Reading a nanobody interface through its substitutions

The target is an addiction module antidote protein from Cysteiniphilum, or possibly one domain of it. The site is a helical surface near its N-terminus, where glutamates lie among hydrophobic side chains.

Target sequence: MNKNIEQNTTDYHAHLIQSLHDKEEAVAYLEVALEEYENDGDSQAFMLALKNIVEAQGGVGSLSKKTGLDRAHLYRVLSSKGNPRFITLGNILKALGFKLSVNSV

Starting nanobody: QVQLQESGGGLVQAGDSLRLSCAASGRTSSIFAVGWFRQAPGKEREFVAGIYWVGGRTHYADFVKGRFTISRDNVKNTVYLQMNSLKPEDTAVYYCAAKLLPDRLDNEEAYDYWGQGTQVTVSS

Predicted structure:
């Protein structure tokens, strides 16, 4: 594989993570991911978006401390194959400083 | 793939209000956020206000001080900048711009698509 391609992919990811340090950017990013999930049911794409936000907002270590969940559990939950229970997802979102809300149509 | 067209500029007097419109067309579902920027003669272009496409959260430059409001009409894919209590120092060409990926709302370089601009002139 071409090293320039790998570096450019790594630079894109690093830039995304840096942008998601901003809480308002992170909320908007998650709202886009949630809207896409509502349209196509792709939970893997949603969990990847959540993982990116966790990485930007202090990482799994900080999240483990805030939620009381161990790191190995959080890594599994935040993987693209993760399927957290609703309570676990709620705890993660709360630890990131997000509120869950429901709107009528 | 995204086209933006500003409208609503003009000549007004200090204290007047004006509403700018930014009509988005093309692949508008790809838009992450829209920002308004302005450029006065001889000055660098500066951020005025931004709005996230999904969720509608807004941000304003400090100089706005509650005088301007950015909003979006989801049906028309149009972003508005309501400018109240206009001052001569608000005289500038106003541009709307769209970014497709996360980045700071005030980072001009993150905006890939730009309108042609609309002139706002505020006389004393």
């Amino acid at each position: 594989m071409n090293k320039n391609i790998e570096q450019n992919t790594t630079d894109y990811h690093a830039h995304l993570i840096q942008s998601l340090h901003d809480k308002e950017e992170a909320v908007a990013y998650l709202e886009v991911a949630l809207e896409e999930y509502e349209n196509d049911g792709d939970s893997q794409a949603f969990m990847l978006a959540l993982k990116n936000i966790v990485e930007a907002q202090g990482g799994v270590g900080s999240l483990s401390k805030k939620t009381g969940l161990d790191r190995a559990h959080l890594y599994r939950v935040l993987s693209s194959k993760g399927n957290p229970r609703f309570i676990t997802l709620g705890n993660i979102l709360k630890a990131l400083g997000f509120k869950l809300s429901v709107n009528s149509v | 793939q995204v086209q933006l067209q500003e409208s609503g500029g003009g000549l007004v007097q200090a204290g007047d209000s004006l509403r700018l419109s930014c009509a988005a067309s093309g692949r508008t579902s790809s838009i992450f956020a829209v920002g308004w920027f302005r450029q006065a003669p001889g000055k660098e272009r500066e951020f005025v206000a931004g709005i996230y496409w999904v969720g509608g959260r807004t941000h304003y430059a400090d100089f706005v001080k509650g005088r301007f409001t950015i909003s979006r009409d989801n049906v028309k894919n149009t972003v508005y900048l309501q400018m109240n209590s206009l001052k001569p120092e608000d005289t500038a060409v106003y541009y709307c711009a769209a970014k497709l990926l996360p980045d700071r709302l005030d980072n001009e370089e993150a905006y890939d698509y730009w309108g042609q601009g609309t002139q706002v002139t505020v006389s004393s």

Both chains are numbered sequentially, without an antibody numbering scheme. Substitutions are always in the nanobody, and each is tried on the working design, the best so far. All structures are predicted, and every verdict on binding is computed from them rather than measured.

What does P102K do to the starting design? In CDR3, P102 rests against target L16, L20 and Y29, and its backbone hydrogen-bonds to S19. The substitution is expected to hurt badly. No reliable complex emerges, probably because a long, charged lysine suits this hydrophobic patch less than a compact ring does.

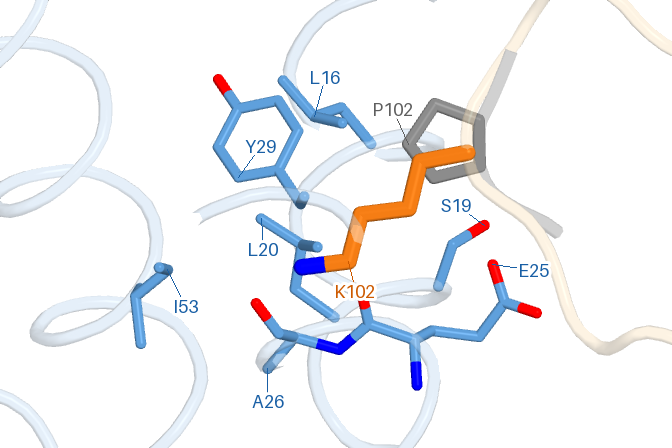
P102K near target L16, S19, L20 and Y29, with the old side chain gray, the new one orange and target residues blue. In every panel, a dashed line is a polar contact in that particular model; the text counts only contacts that most of the models share.

How does K99R fare, where the CDR3 lysine forms a salt bridge with target E25? It is expected to help, and it enters the working design. R99 keeps the bridge, although nanobody R57 loses its own to target E31. Arginine's broad, flat charged group may meet the carboxylate at a better angle.

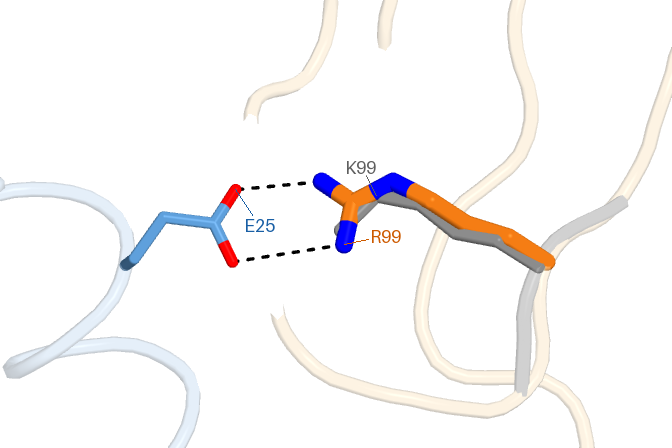
K99R beside target E25.

What about F32Y/R99Y? F32, in CDR1, lies against target A28, Y29 and V32, while R99 pairs with E25. The pair is expected to hurt severely, and the model cannot place the nanobody with confidence. Removing a salt bridge and bringing a hydroxyl to a hydrophobic contact could each contribute.

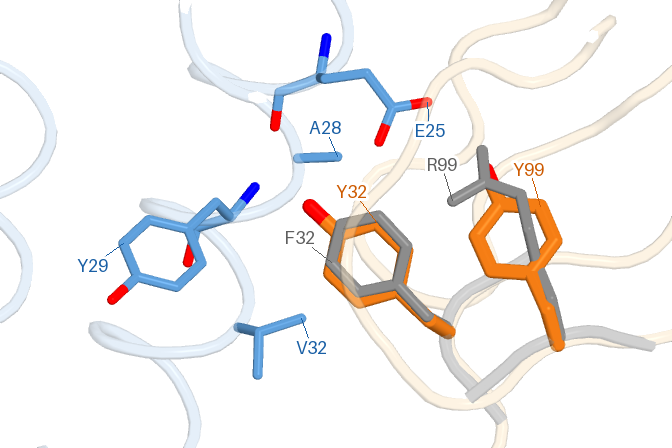
F32Y/R99Y with target E25, A28, Y29 and V32.

What follows from R99K/L101M/R104H, all in CDR3? R99 bridges to target E25, L101 touches Y12, and R104 only grazes E25. Together they are expected to hurt. K99 and M101 keep the same partners, H104 hydrogen-bonds to target D22, and nanobody P102 gains contact with L20. Undoing the helpful arginine may explain the decline despite these additions.

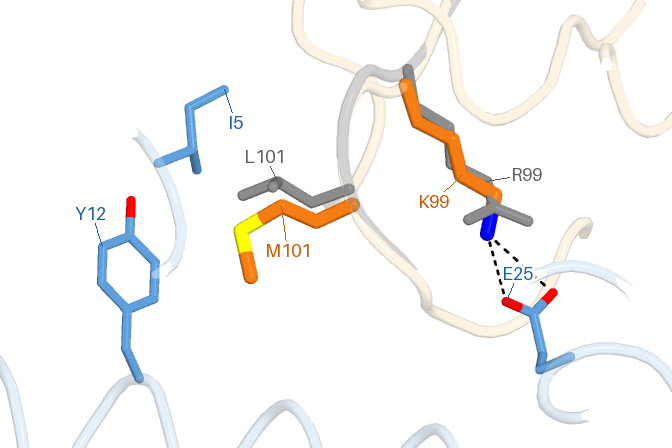
R99K and L101M with target I5, Y12 and E25.

Where does F32Y/R57K/D103Y lead? F32 covers target A28, Y29 and V32. R57, in CDR2, now bridges to E24 and touches V27, and D103, in CDR3, hydrogen-bonds to H15 and, through its backbone, to E25. The set is expected to hurt greatly. The complex becomes uncertain, and with three contact positions altered, no single cause stands out.

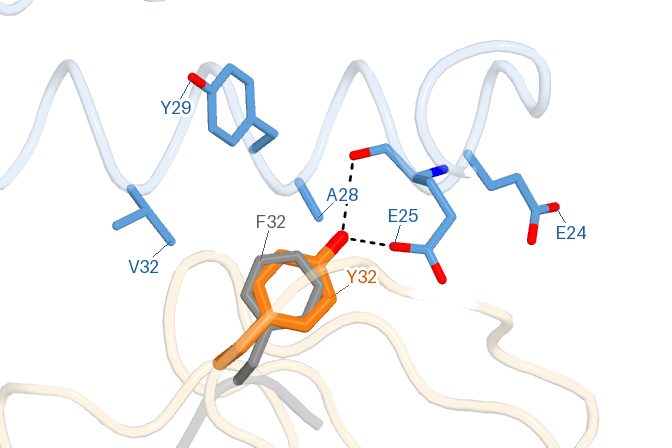
F32Y among target E25, A28, Y29 and V32.

What happens with F32P/P102A? F32 meets target A28, Y29 and V32, while P102 touches L16 and bonds through its backbone to S19. This is expected to hurt a great deal, leaving no dependable placement. Both hydrophobic contacts get smaller side chains, and exchanging prolines could reshape both loops.

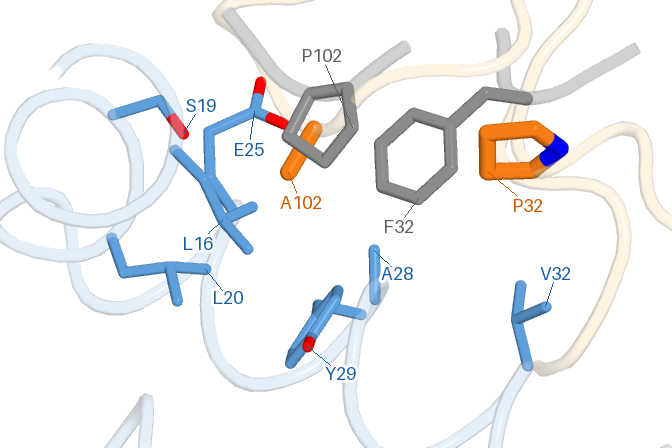
F32P/P102A with target L16, S19, L20, A28, Y29 and V32.

How does F32Y/R57L compare? The phenylalanine sits on target A28, Y29 and V32, and the arginine pairs with E24 beside V27. The design is expected to hurt binding sharply. Its arrangement on the target is unresolved, so the contacts cannot show which substitution matters more.

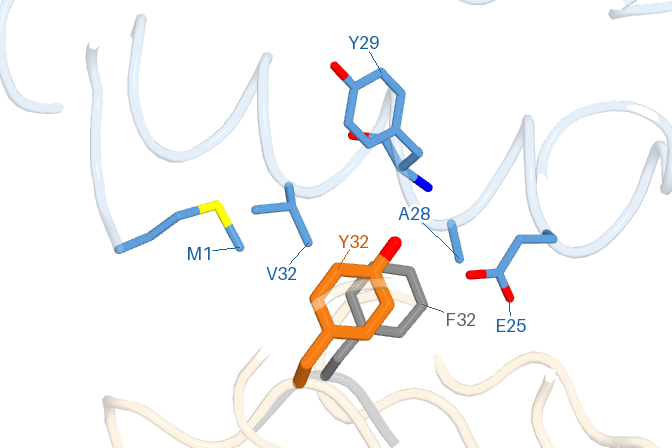
F32Y near target A28, Y29 and V32.

What does D103G do alone, given the aspartate's hydrogen bond to target H15 and backbone bond to E25? It is expected to hurt badly, and no trustworthy complex forms. Glycine has no side chain to offer H15, and its flexibility may loosen the backbone that faces E25.

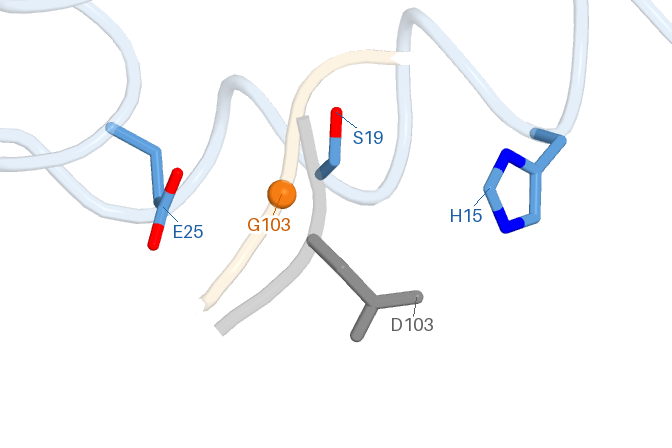
D103G with target H15, S19 and E25.

And F32R, at the contact with target A28, Y29 and V32? This single substitution is expected to hurt heavily. The model finds no convincing fit. Although the site is acidic overall, this patch is largely nonpolar, and burying a charge there is probably costly.

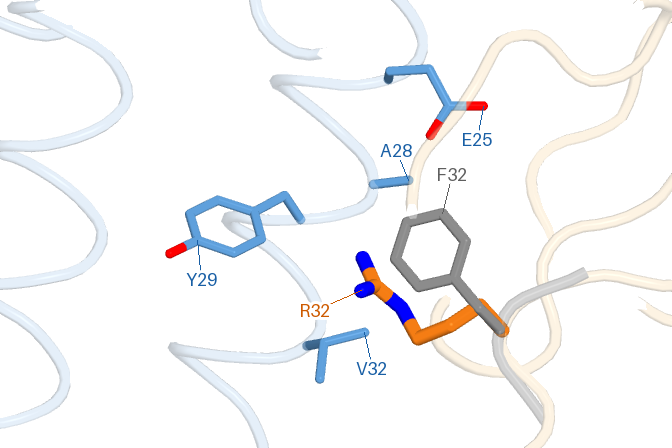
F32R with target E25, A28, Y29 and V32.

What comes of D103G/L105I? D103 bonds to target H15 and E25, whereas L105, also in CDR3, only brushes E25. The pair is expected to hurt severely, with the docking left in doubt. D103G does as much alone, so we learn only that isoleucine does not rescue it.

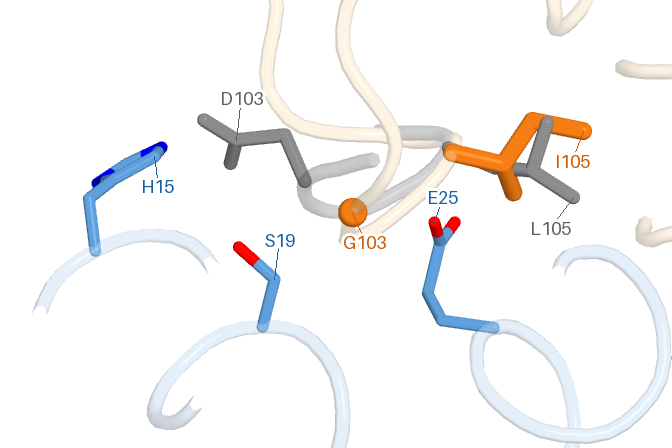
D103G/L105I near target H15, S19 and E25.

What is the effect of F32V/Y52A/L101F? F32 touches target A28, Y29 and V32, and L101 touches Y12. Y52, in CDR2, lies along E24, E25 and A28 and hydrogen-bonds to E25. The combination is expected to hurt greatly and yields no reliable structure of the complex. Losing two aromatic rings around A28 may leave a gap, though L101F could also contribute.

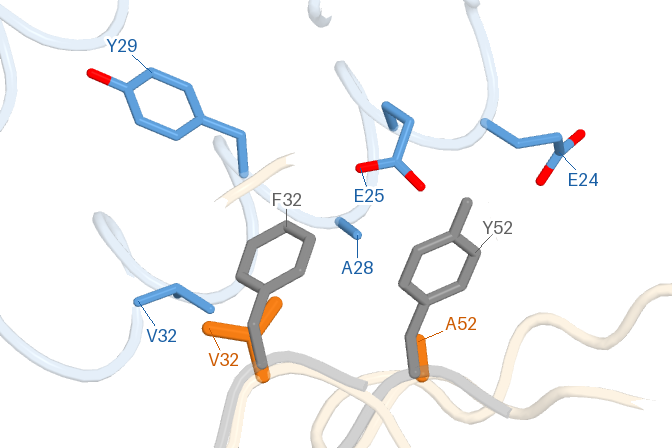
F32V and Y52A with target E24, E25, A28, Y29 and V32.

How does Y52F/R57D/L105H turn out? Y52 hydrogen-bonds to target E25, R57 bridges to E24, and L105 lies at the edge of E25. Again the substitutions are expected to hurt badly, and the placement is uncertain. Plausibly, removing the tyrosine hydroxyl and setting an aspartate among glutamates both weaken the fit, but neither is tested separately.

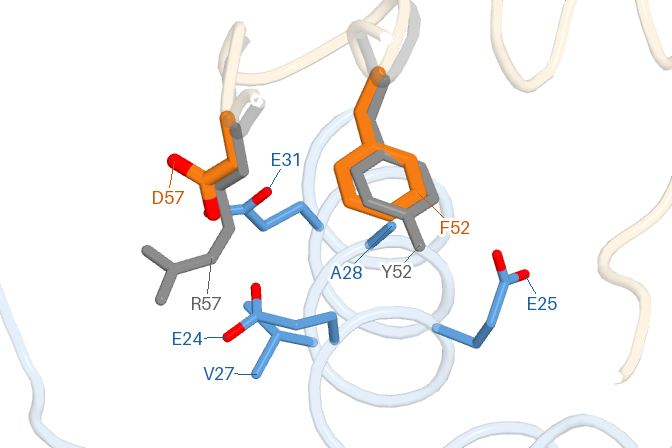
Y52F and R57D with target E24, E25, V27, A28 and E31.

What does R57L do by itself, replacing the arginine that meets target E24 and V27? It is expected to hurt sharply, with no credible complex. Leucine cannot form the salt bridge, which may matter in this particular design, but there are no dependable new contacts to confirm that.

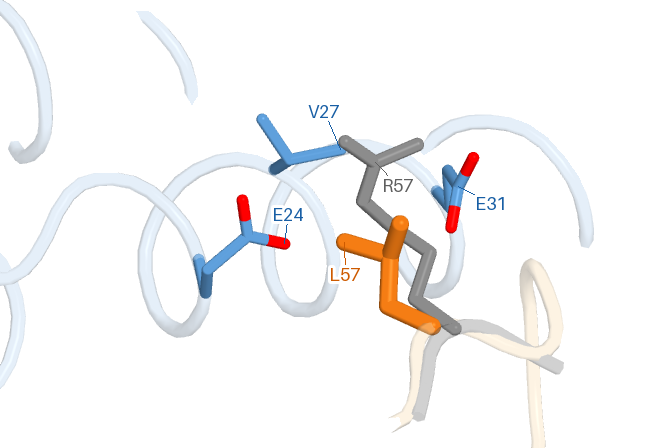
R57L with target E24, V27 and E31.

What about F32Y/D103S, altering the contact with target A28, Y29 and V32 and the bonds to H15 and E25? The pair is expected to hurt a great deal. Y32 touches V32 and hydrogen-bonds to the backbone of target Y29, but no longer rests on A28. S103 keeps only the backbone bond to E25, and nanobody P102 loses its bond to S19. The new hydrogen bond apparently cannot repay these losses.

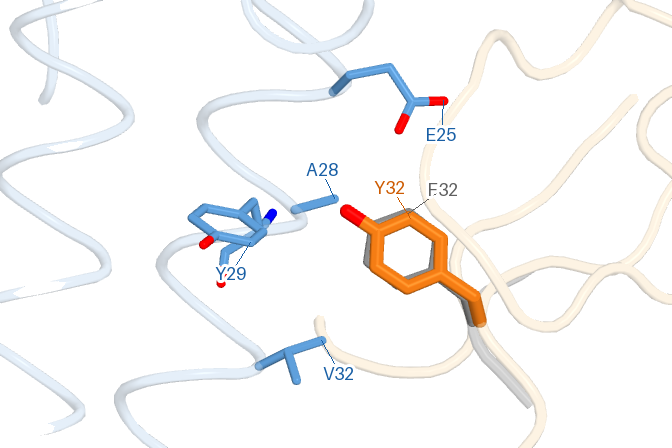
F32Y beside target E25, A28, Y29 and V32.

Where does F32L/V54R/R57I take the design? F32 lies on target A28, Y29 and V32. V54, in CDR2, touches E31, V32 and E35, and R57 meets E24 and V27. The set is expected to help, and all three substitutions join the working design.

L32 keeps the phenylalanine's partners, R54 keeps the valine's and adds a salt bridge to E35, and I57 rests on E24. Elsewhere, nanobody S29 reaches E35, S30 hydrogen-bonds to E36 and H59 to E24, while P102 loses its bond to S19. The wider grip on the glutamates may explain the gain, though no substitution can claim it alone. Evidently arginine at position 57 is dispensable in this setting.

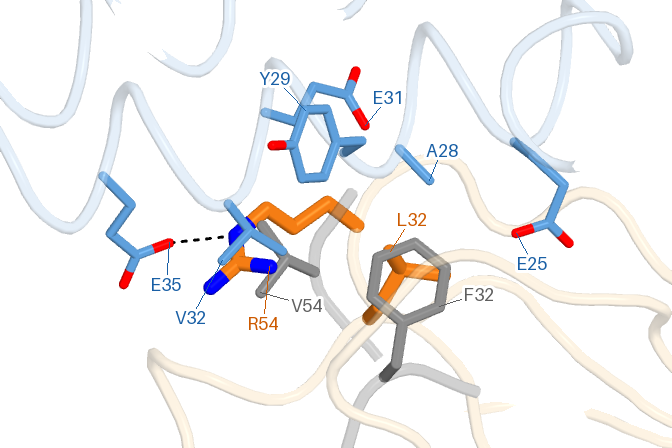
F32L and V54R with target A28, Y29, E31, V32 and E35.

What does I57N change, where isoleucine leans on target E24? It is expected to make little difference, so the working design keeps I57. Asparagine retains the contact and adds a hydrogen bond to E24, perhaps only replacing bonds that both would otherwise make with water.

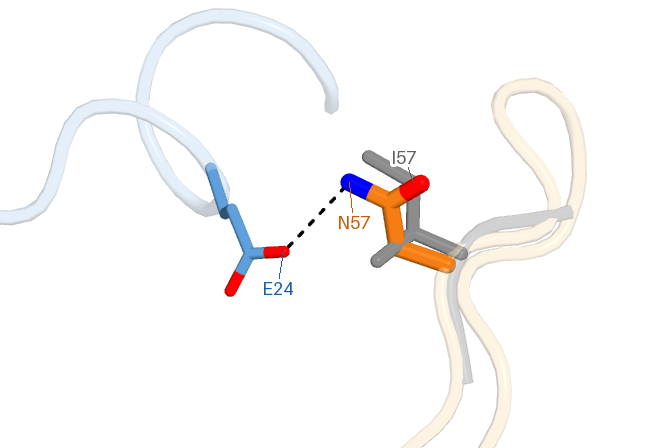
I57N beside target E24.

How does R54S/I57R/L100E fare? R54 spans target E31, V32 and E35 and bridges to the last, I57 touches E24, and L100, in CDR3, has no consistent partner. This is expected to hurt greatly. S54 reaches only E31, R57 touches E24 and bonds to its backbone, and E100 still has no partner. Nanobody S29 gains hydrogen bonds to E36 and N39, but S30 and H59 lose theirs. The lost E35 bridge is a likely cause, and another negative charge near an acidic surface may add to it.

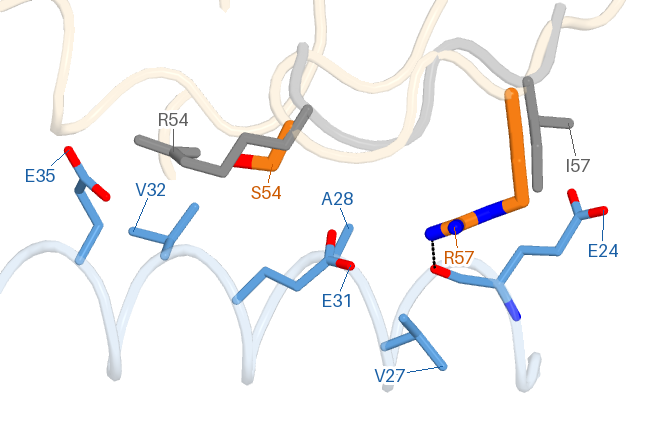
R54S and I57R with target E24, V27, E31, V32 and E35.

What happens with D103E, which lengthens the residue bonded to target H15 and E25 by one carbon? It is expected to hurt severely, and the complex can no longer be modelled with confidence. Since the charge is unchanged, the aspartate's reach and geometry seem to matter.

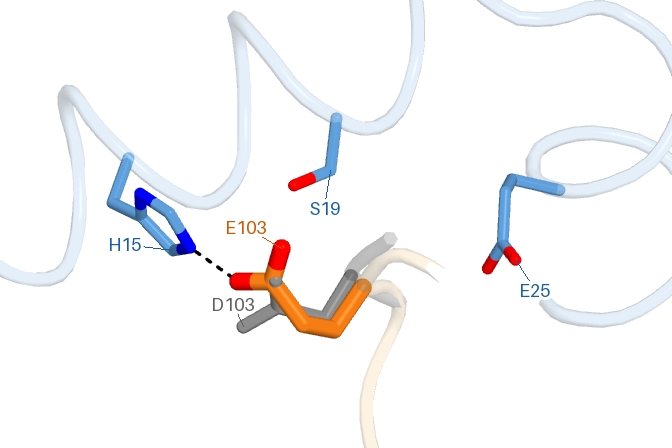
D103E with target H15, S19 and E25.

What does S30T/I57N do? S30, in CDR1, hydrogen-bonds to target E36, and I57 touches E24. The pair is expected to help and becomes part of the working design. T30 only skims V32 and E36, N57 hydrogen-bonds to E24, and nanobody S29 gains bonds to E36 and N39. Because I57N alone changes little, threonine probably makes the difference, at least alongside N57, perhaps by settling CDR1 so that S29 can engage.

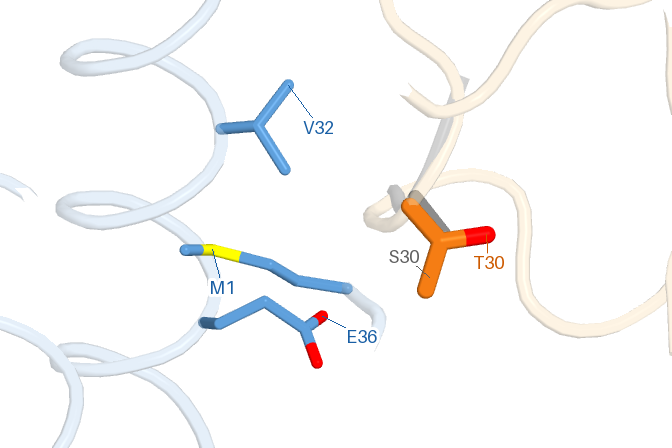
S30T near target V32 and E36.

This design is the best overall. It carries S30T/F32L/V54R/R57N/K99R, has a confidently modelled interface, and is predicted to bind far better than the start.

Final nanobody: QVQLQESGGGLVQAGDSLRLSCAASGRTSTILAVGWFRQAPGKEREFVAGIYWRGGNTHYADFVKGRFTISRDNVKNTVYLQMNSLKPEDTAVYYCAARLLPDRLDNEEAYDYWGQGTQVTVSS

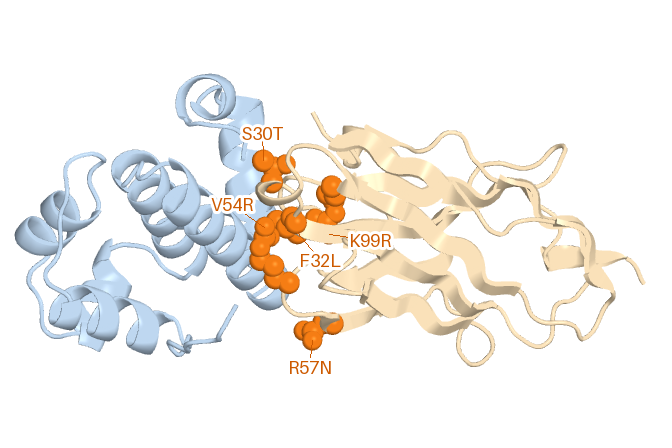
The final complex, with the target pale blue, the nanobody pale orange and side chains that differ from the start as orange spheres.

For this target, the predictions favor hydrophobic contacts bordered by partners for the glutamates. Nanobody position 32 suits leucine or phenylalanine against target A28, Y29 and V32. P102 fits against L16, L20 and Y29 and bonds through its backbone to S19, while a short aspartate at 103 serves H15 and holds its backbone toward E25.

Around these, the favored design sets nanobody R99 and Y52 against target E25, R54 against E35, and R27 against E36. Nanobody S29, with threonine next to it, bonds to E36 and N39, and N57 and H59 bond to E24. Position 57 depends on its context, accepting isoleucine or asparagine once L32 and R54 are present.

The predictions argue against arginine at 32, lysine at 102, and removing or lengthening the side chain at 103. Tyrosine at 32, replacements of Y52, serine at 54 and acidic residues at 57 or 100 also accompany large predicted losses, though only in combination with other substitutions.